# Reading a nanobody interface on a bacterial TPR repeat protein

A leucine sits on a helix among glutamates, a lysine and a glutamine, a greasy spot in polar surroundings. It belongs to our target, a bacterial tetratricopeptide TPR_2 repeat protein, and our binder is a 120-residue nanobody. Every structure and effect described here comes from computational prediction, and none has been measured.

The target sequence, possibly one domain of the protein: MKGYRGVFSKMGENLLERYVEDLLKELQEKPNDVDLMMKLGVAYVRLKKIEEARNIYKKLKELDPHKAKELLDMIYEL

The starting nanobody: QLQLVESGGGLVQAGGSLRLSCTASGRSLYSGWFRQGPGKEREFVARIDNVFGFTYYADSVKGRFTISRDNAKNTLYLQMNSLKSEDTAVYYCAASNSLKIASPEVYDSWGKGTRVTVSS

Backbone model:
């Protein structure tokens, strides 16, 4: 579809990777924060890191099954 | 940068087991083990996510090695079972805040290494 995805995808991917790293730093302090986990799961989906998103789903399911289902739906909507 | 100190290396017979430890002066997002055999480049062995404990292994060690972490002690472990002569190497503990898993250049803290020798 987009002929220039490489350049813009690289810049956007780097920013999104930094966002993920910042979320992980926050989660080190608040390891059961459901809202941070959901943000992390969504960011992993956007990075196409689907295995990592599934791992977050499994953790999130233990704490908030409703948010976990929302994340799972995103993983499989492509 | 973090100070990382490995221990537990030594001589072991093929088929045997050894447990490596690494103590860290602080926290990171990821901790891992790399190894360097004679005349070879440093290669990825295993990594653990320090937030959730998700683990990643090189294919060559999967099923034989187990990475784990005690967050209260800031200590990383590598349990090595079913050791082979090709596992002979200096093993390095490493830490990173980067998502790039297998690339040694994204690890910004390294130990001095501990030698593992597997005899026939």
């Amino acid at each position: 579809m987009k002929g220039y995805r490489g350049v813009f995808s690289k810049m956007g991917e780097n920013l999104l990777e930094r966002y993920v790293e910042d979320l992980l730093k926050e989660l080190q302090e608040k390891p059961n924060d459901v809202d941070l986990m959901m943000k992390l799961g969504v960011a992993y989906v956007r990075l196409k890191k689907i295995e990592e998103a599934r791992n977050i789903y499994k953790k999130l399911k233990e704490l908030d099954p409703h948010k976990a289902k929302e994340l799972l739906d995103m993983i499989y909507e492509l | 940068q973090l100070q990382l100190v490995e221990s537990g290396g030594g001589l072991v017979q093929a088929g045997g087991s050894l447990r490596l430890s690494c103590t860290a002066s602080g926290r990171s997002l990821y901790s891992g083990w790399f190894r360097q055999g004679p005349g070879k480049e440093r290669e990825f062995v295993a990594r653990i996510d320090n937030v959730f404990g998700f683990t990643y292994y090189a294919d060559s060690v999967k099923g034989r090695f187990t990475i784990s972490r005690d967050n209260a002690k800031n200590t990383l472990y590598l349990q090595m079972n079913s050791l082979k002569s090709e596992d002979t190497a200096v093993y390095y503990c490493a830490a990173s805040n980067s998502l790039k898993i297998a690339s040694p250049e994204v690890y910004d803290s390294w130990g001095k290494g501990t030698r593992v020798t597997v005899s026939s």

Numbering runs sequentially along each chain and follows no antibody scheme. The leucine is target L24, and binder L29, Y30 and V51 gather around it. Binder F52 and F54 lie against target I56 and K59, while binder R27 and K100 pair with target E29 and E17, respectively. Each design is built on, and compared with, the best so far, which we call the parent sequence.

## Y30F

Q: Does Y30F give the target a stronger partner than the parent sequence?

A: No, a roughly equivalent one is predicted, and the parent stays. With or without its hydroxyl, the ring rests on target L24. Elsewhere, binder R47 gains a salt bridge to target E52, and binder Y56 reaches target E51 and N55. Meanwhile, binder F52 and F54 lose target L40 and K59, respectively, so the gains and losses may cancel.

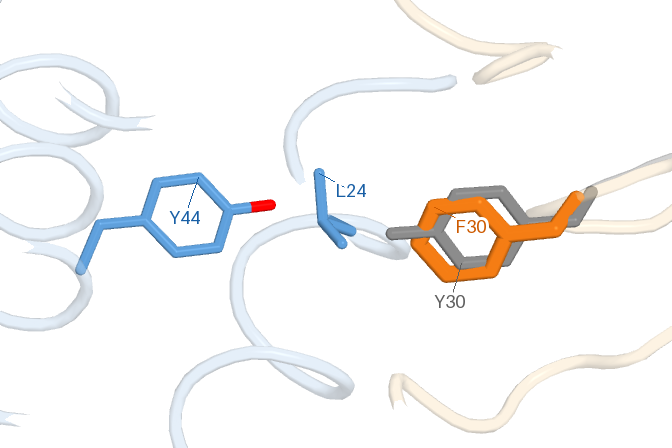
Y30F beside target L24 and Y44, with the old side chain gray, the new one orange and target residues blue. The close-ups each come from a single predicted structure, whose polar contacts are dashed; the text follows the consensus of the predictions, so the two can differ.

## R27T and L29H

Q: Are R27T and L29H together deleterious to binding?

A: Yes, severely so in the prediction. In the parent, binder R27 forms a salt bridge with target E29, and binder L29 nestles among target E21, L24, K25 and Q28. The variant cannot be placed reliably. Losing the charge or making the leucine site more polar could each be responsible.

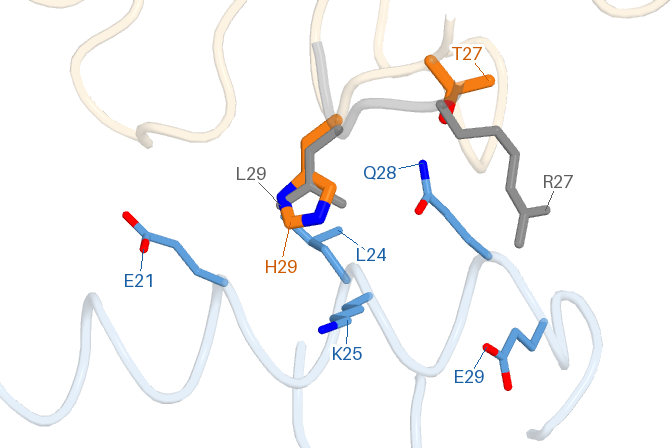
R27T and L29H with target E21, L24, K25, Q28 and E29.

## R27K and N97Y

Q: What's the binding verdict on R27K with N97Y?

A: Unfavorable: predicted binding is weaker. Binder R27 pairs with target E29 in the parent, while binder N97 only grazes target E21 and K25. Lysine keeps the charge but changes its geometry, and tyrosine adds bulk near the helix. Without a dependable model of the complex, we cannot say which matters.

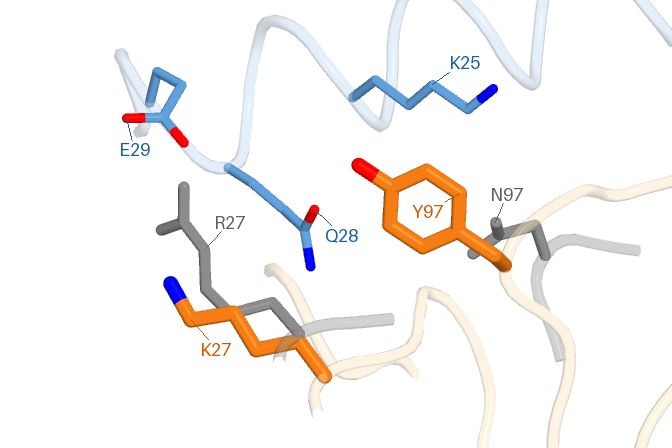
R27K and N97Y near target K25, Q28 and E29.

## F54G and S103P

Q: How would F54G with S103P change the interaction?

A: It is predicted to strengthen it greatly, and this design becomes the parent sequence. Binder F54 lies against target N55, I56 and K59, whereas glycine merely brushes N55. Neither serine nor proline at binder 103 keeps steady contact with the target. The contacts do not explain the gain. Glycine frees a backbone and proline restrains one, so loop shape may be involved, but neither substitution can take the credit alone.

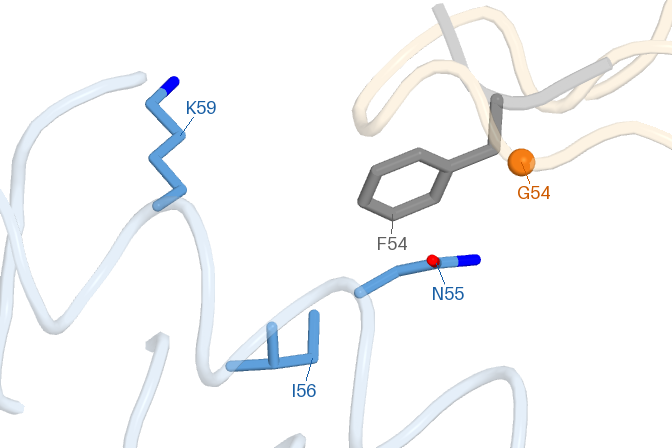
F54G with target N55, I56 and K59.

## S31T and F52N

Q: S31T with F52N: good idea or bad idea for binding?

A: Bad idea; predicted binding drops steeply, and the complex becomes uncertain. In the parent, binder S31 has no lasting target contact, but binder F52 sits among target L24, L27, L40, I56 and K59. A small polar amide is a poor match for that largely hydrophobic patch, making F52N the likelier cause, though it is not tested alone.

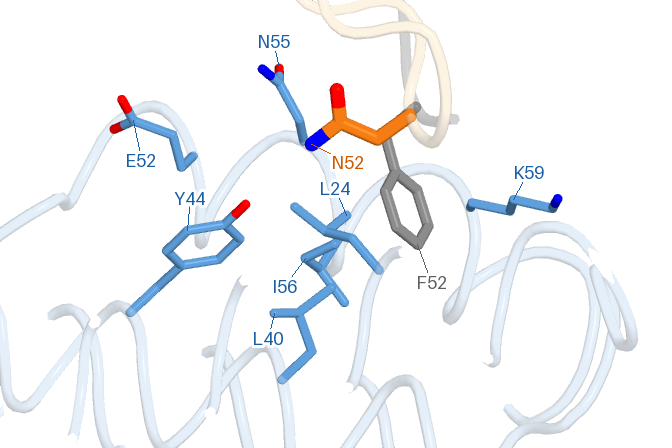
F52N laid onto the parent's pose, with target residues including L24, L40, I56 and K59.

## Y30F with G54 and P103 in place

Q: If Y30F were made in this parent, would the nanobody lose its grip?

A: Yes, its modelled grip would loosen greatly. Binder Y30 leans on target L24, and the phenylalanine variant has no trustworthy placement to compare. The contacts offer no reason why a substitution that is neutral in the starting sequence costs so much here.

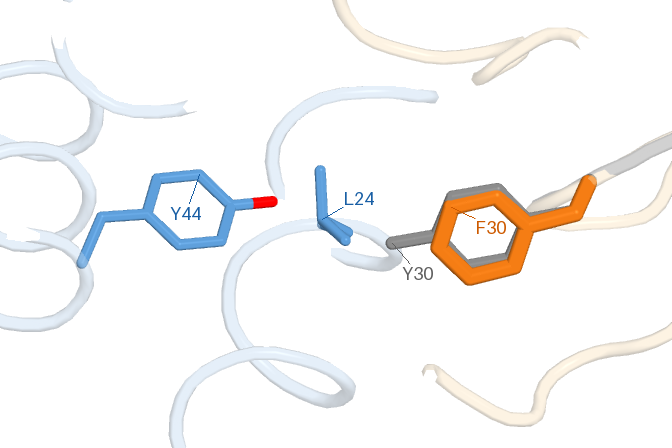
Y30F laid onto the parent's pose beside target L24 and Y44.

## R27L

Q: Does R27L offer the target a stronger partner?

A: No, a far weaker one is predicted, with no reliable bound arrangement. Binder R27 makes both a salt bridge to target E29 and a hydrogen bond to the backbone of target Q28. A leucine side chain can make neither, which suggests that these polar links help position the loop.

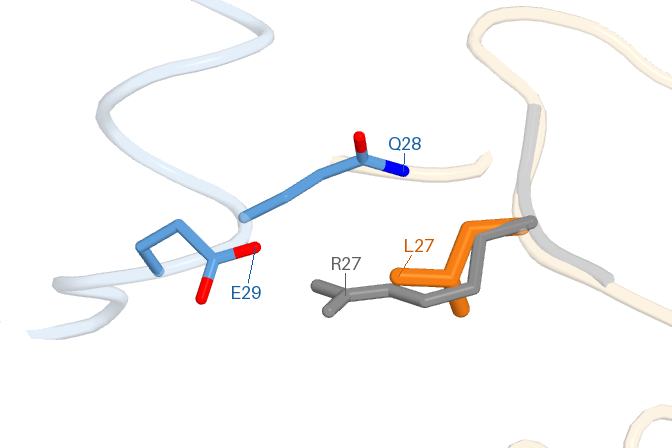
R27L laid onto the parent's pose near target Q28 and E29.

## D49N and F52L

Q: Is D49N with F52L deleterious to binding?

A: Yes, the computed loss is large. Binder 49 skims target L24 and Y44 as either aspartate or asparagine. At binder 52, leucine keeps target L24 and I56 and picks up Y44, but gives up L27, L40 and K59. It probably covers the patch less well than the ring, although the lost charge at binder 49 may also count.

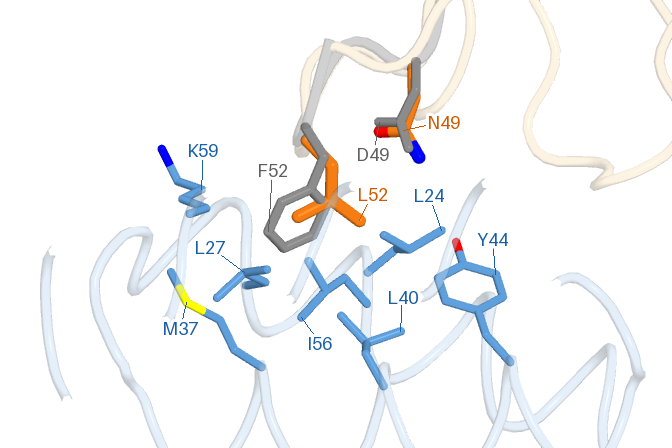
D49N and F52L with target L24, L27, M37, L40, Y44, I56 and K59.

## F52L and G54F

Q: What's the verdict on F52L paired with G54F?

A: Unfavorable: weaker binding is expected. Binder L52 retains the ring's partners except target L40 and adds a backbone hydrogen bond to target K59. Binder F54 meets target E52, N55 and I56, where glycine hardly reaches N55, and binder L29 slips off target Q28. Both F52L designs lose target L40 and fare worse, which is suggestive, though neither isolates the substitution.

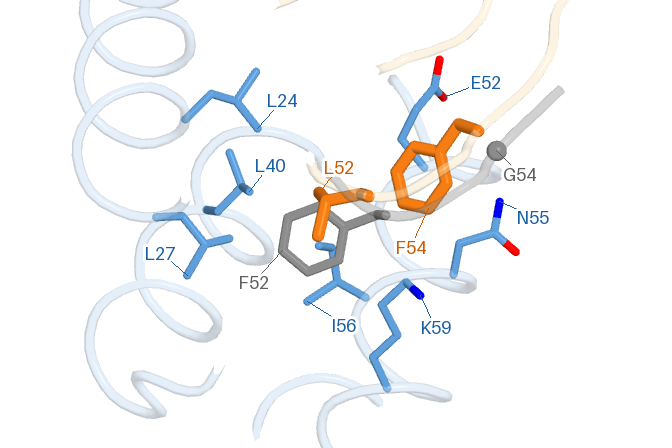
F52L and G54F with target L24, L27, L40, E52, N55, I56 and K59.

## G54R and S98I

Q: How would G54R with S98I alter the interaction?

A: It would weaken it greatly, by prediction. In the parent, binder G54 and S98 make only glancing contact with target N55 and E21, respectively. Both replacements are larger and one is charged, but the variant's position is too uncertain to reveal a cause.

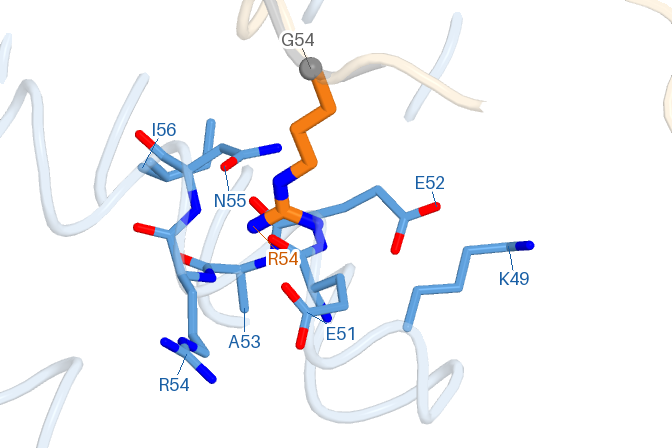
G54R laid onto the parent's pose, with target K49 and E51 through I56.

## L29Y

Q: Is L29Y a good idea or a bad one for binding?

A: A bad one; computed binding falls sharply, and no convincing complex emerges. Binder L29 fits between target E21, L24, K25 and Q28, on successive turns of one helix. Even the charged residues there offer carbon chains to pack against. Tyrosine's long, flat side chain plausibly fits that niche less well than a compact, branched one.

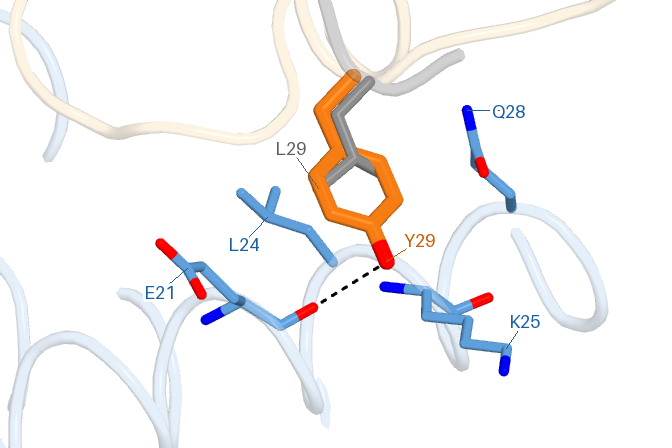
L29Y among target E21, L24, K25 and Q28.

## L29E

Q: Would an L29E variant lose its hold on the target?

A: Yes, its predicted hold would be far looser, and its placement is unresolved. Glutamate might seem a partner for target K25, but it would also bring negative charge near target E21 and replace the hydrophobic contact with target L24. The niche appears to prefer a nonpolar occupant.

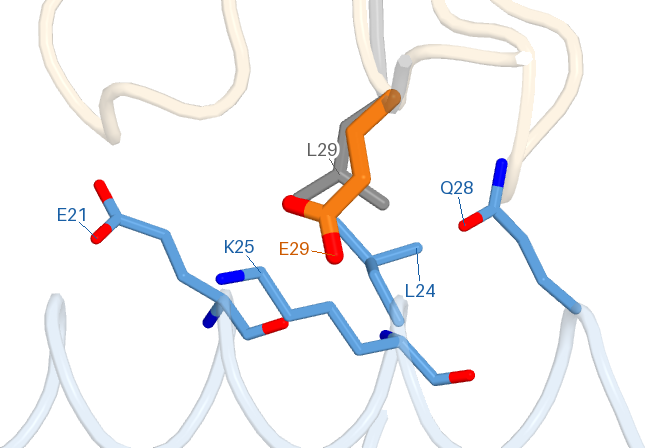
L29E laid onto the parent's pose among target E21, L24, K25 and Q28.

## L29Q and L99H

Q: Do L29Q and L99H make a stronger partner than the parent sequence?

A: No, a much weaker one in the model, with no dependable pose. The parent sets two leucines along one target helix: binder L29 beside target L24, and binder L99 against target E17, V20 and E21, also reaching target K49. Making both more polar probably undermines that packing, but we cannot divide the blame.

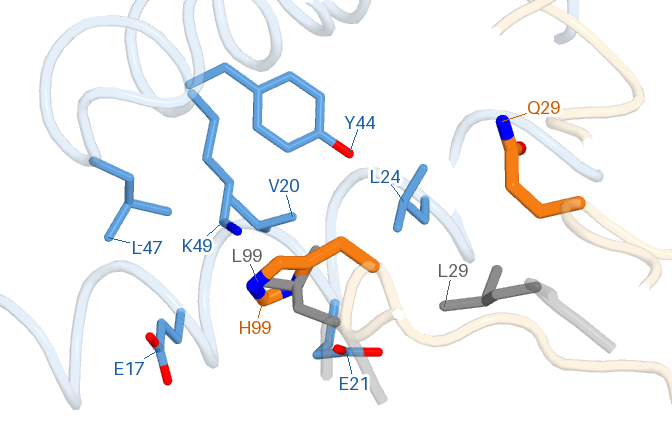
L29Q and L99H with target residues including E17, V20, E21, L24 and K49.

## L99A and K100R

Q: Is L99A with K100R harmful to binding?

A: Yes, it is predicted to be very harmful. Alanine keeps the backbone hydrogen bond to target E21 but loses the leucine's packing against target E17, V20, E21 and K49. Binder K100 only brushes target E17 in this parent, and arginine finds no steady partner. The missing leucine bulk is the more plausible explanation, though the two effects are not separated.

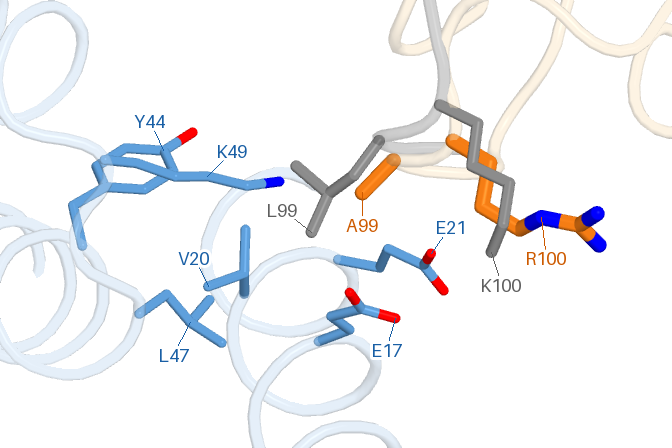
L99A and K100R with target E17, V20, E21, Y44, L47 and K49.

## D49E

Q: What's the binding verdict on D49E?

A: Favorable: predicted binding is stronger, and D49E joins the parent sequence. Aspartate scarcely reaches target L24, while glutamate, with the same charge and one more methylene, settles against it. That reach may account for the gain, which comes even though binder L99 stops packing against target E21.

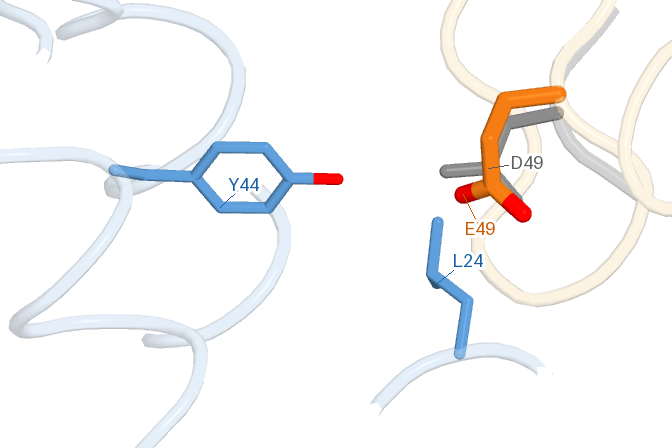
D49E beside target L24 and Y44.

## G54Y

Q: How would G54Y change the interaction?

A: It likely wouldn't, by prediction, so the parent keeps glycine. Where glycine just grazes target N55, tyrosine lies along target E51, E52 and N55. Binder Y56 also meets target E52, and binder L99 regains its packing with target E21. A large ring can evidently fit here, but added contact need not mean a better design.

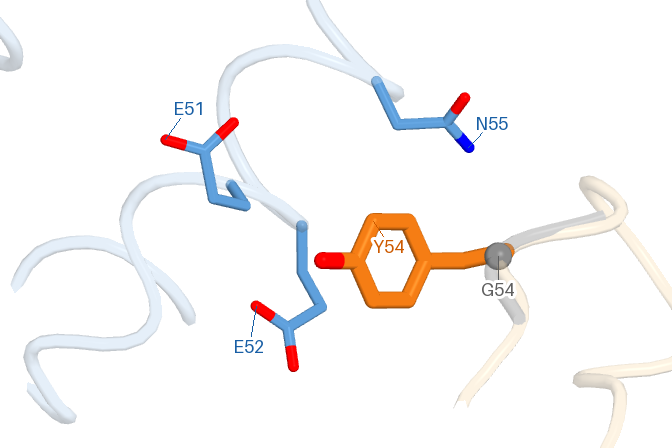
G54Y with target E51, E52 and N55.

## Y56N and L99K

Q: Y56N with L99K: good idea or bad idea?

A: Bad idea; expected affinity drops a long way. Binder 56 has no steady target contact before or after. Lysine at binder 99 keeps the backbone bond to target E21 and forms a salt bridge with target E17, but leaves target V20. Binder K100 loses its own bridge to E17, and binder N97 comes off target K25. The design seems to swap one salt bridge for another while sacrificing hydrophobic contact, though Y56N may contribute indirectly.

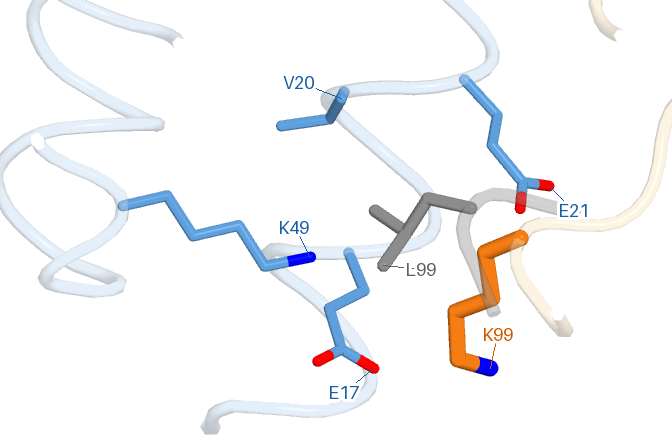
L99K with target E17, V20, E21 and K49.

## S28Y and G54E

Q: If S28Y and G54E were made, would the nanobody lose grip?

A: Yes, its computed grip would slacken greatly. Binder 28 keeps its backbone hydrogen bond to target Q28. Glutamate at binder 54 trades glycine's light touch on target N55 for contact with target E52, where like charges may repel. Binder L99 also loses target V20. New contacts from binder F52 to target N55 and binder Y56 to target E52 do not rescue the design, and either substitution could be at fault.

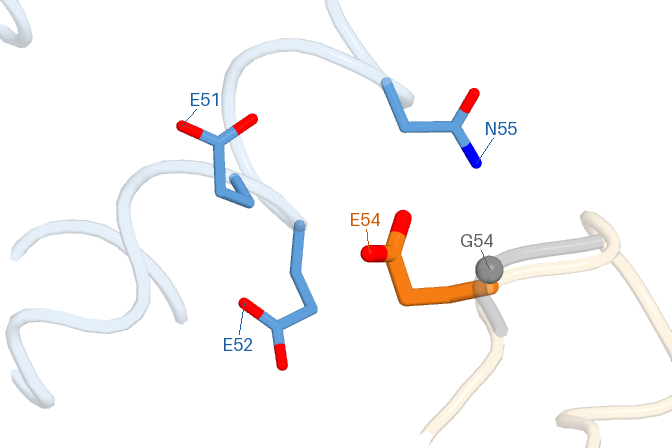
G54E with target E51, E52 and N55.

## Y30F with E49, G54 and P103 in place

Q: In this setting, does Y30F give the target a stronger partner?

A: Yes, a stronger one is predicted, and Y30F is kept. Tyrosine now lightly touches target L24 and Y44, and phenylalanine only L24, so the contacts do not explain the gain. This parent differs only by D49E from the one in which Y30F is very costly, suggesting that binder 30 and 49, both near target L24, influence each other.

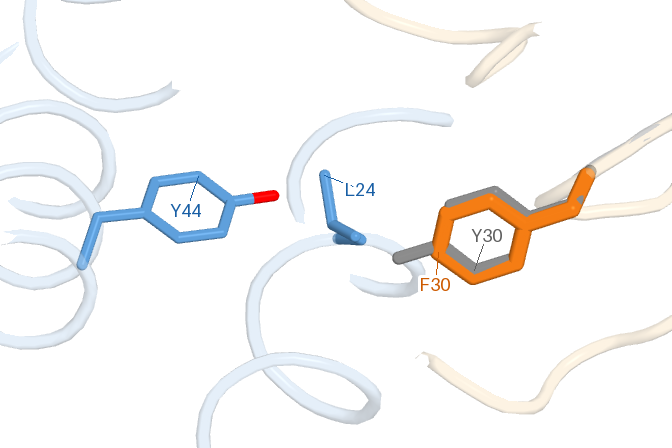
Y30F next to target L24 and Y44.

## What this target wants from a binder

The best design of the series carries Y30F, D49E, F54G and S103P. It is predicted to bind far better than the start, with a confidently modelled interface.

Its sequence: QLQLVESGGGLVQAGGSLRLSCTASGRSLFSGWFRQGPGKEREFVARIENVFGGTYYADSVKGRFTISRDNAKNTLYLQMNSLKSEDTAVYYCAASNSLKIAPPEVYDSWGKGTRVTVSS

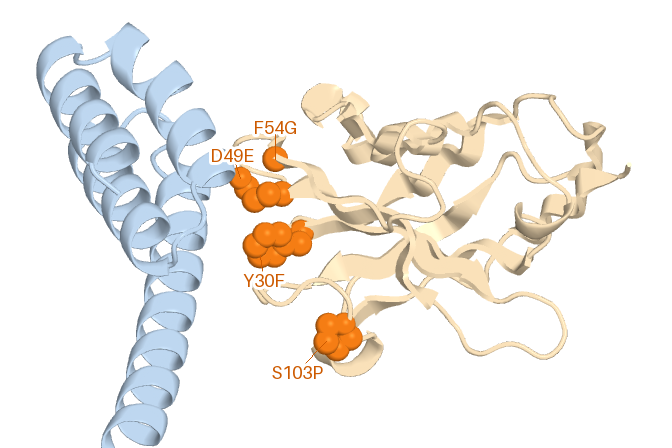
The whole final complex, with the target pale blue, the binder pale orange and side chains that differ from the start as orange spheres.

The predictions favor a hydrophobic center built around target L24. Binder 29 is best as leucine, tucked among target E21, L24, K25 and Q28, with binder V51 alongside. Binder 52 appears to want an aromatic ring spanning target L24, L27, L40, I56 and K59, and binder 99 a leucine that reaches target V20, although both lessons rest on paired substitutions. At binder 49, glutamate is preferred to the shorter aspartate.

Around that center, the favored design sets positive side chains against the target's glutamates, binder R27 with target E29 and binder K100 with target E17. Backbone hydrogen bonds tie binder S28 to target Q28 and binder L99 to target E21, and binder N97 rests on target K25.

The predictions discourage tyrosine or glutamate at binder 29, removing the charge at 27, and smaller or polar residues at 52 and 99. They favor binder G54 and P103 as a pair, with tyrosine also tolerated at 54. They favor binder F30 only once E49 is present, so judge each substitution in the sequence that will carry it.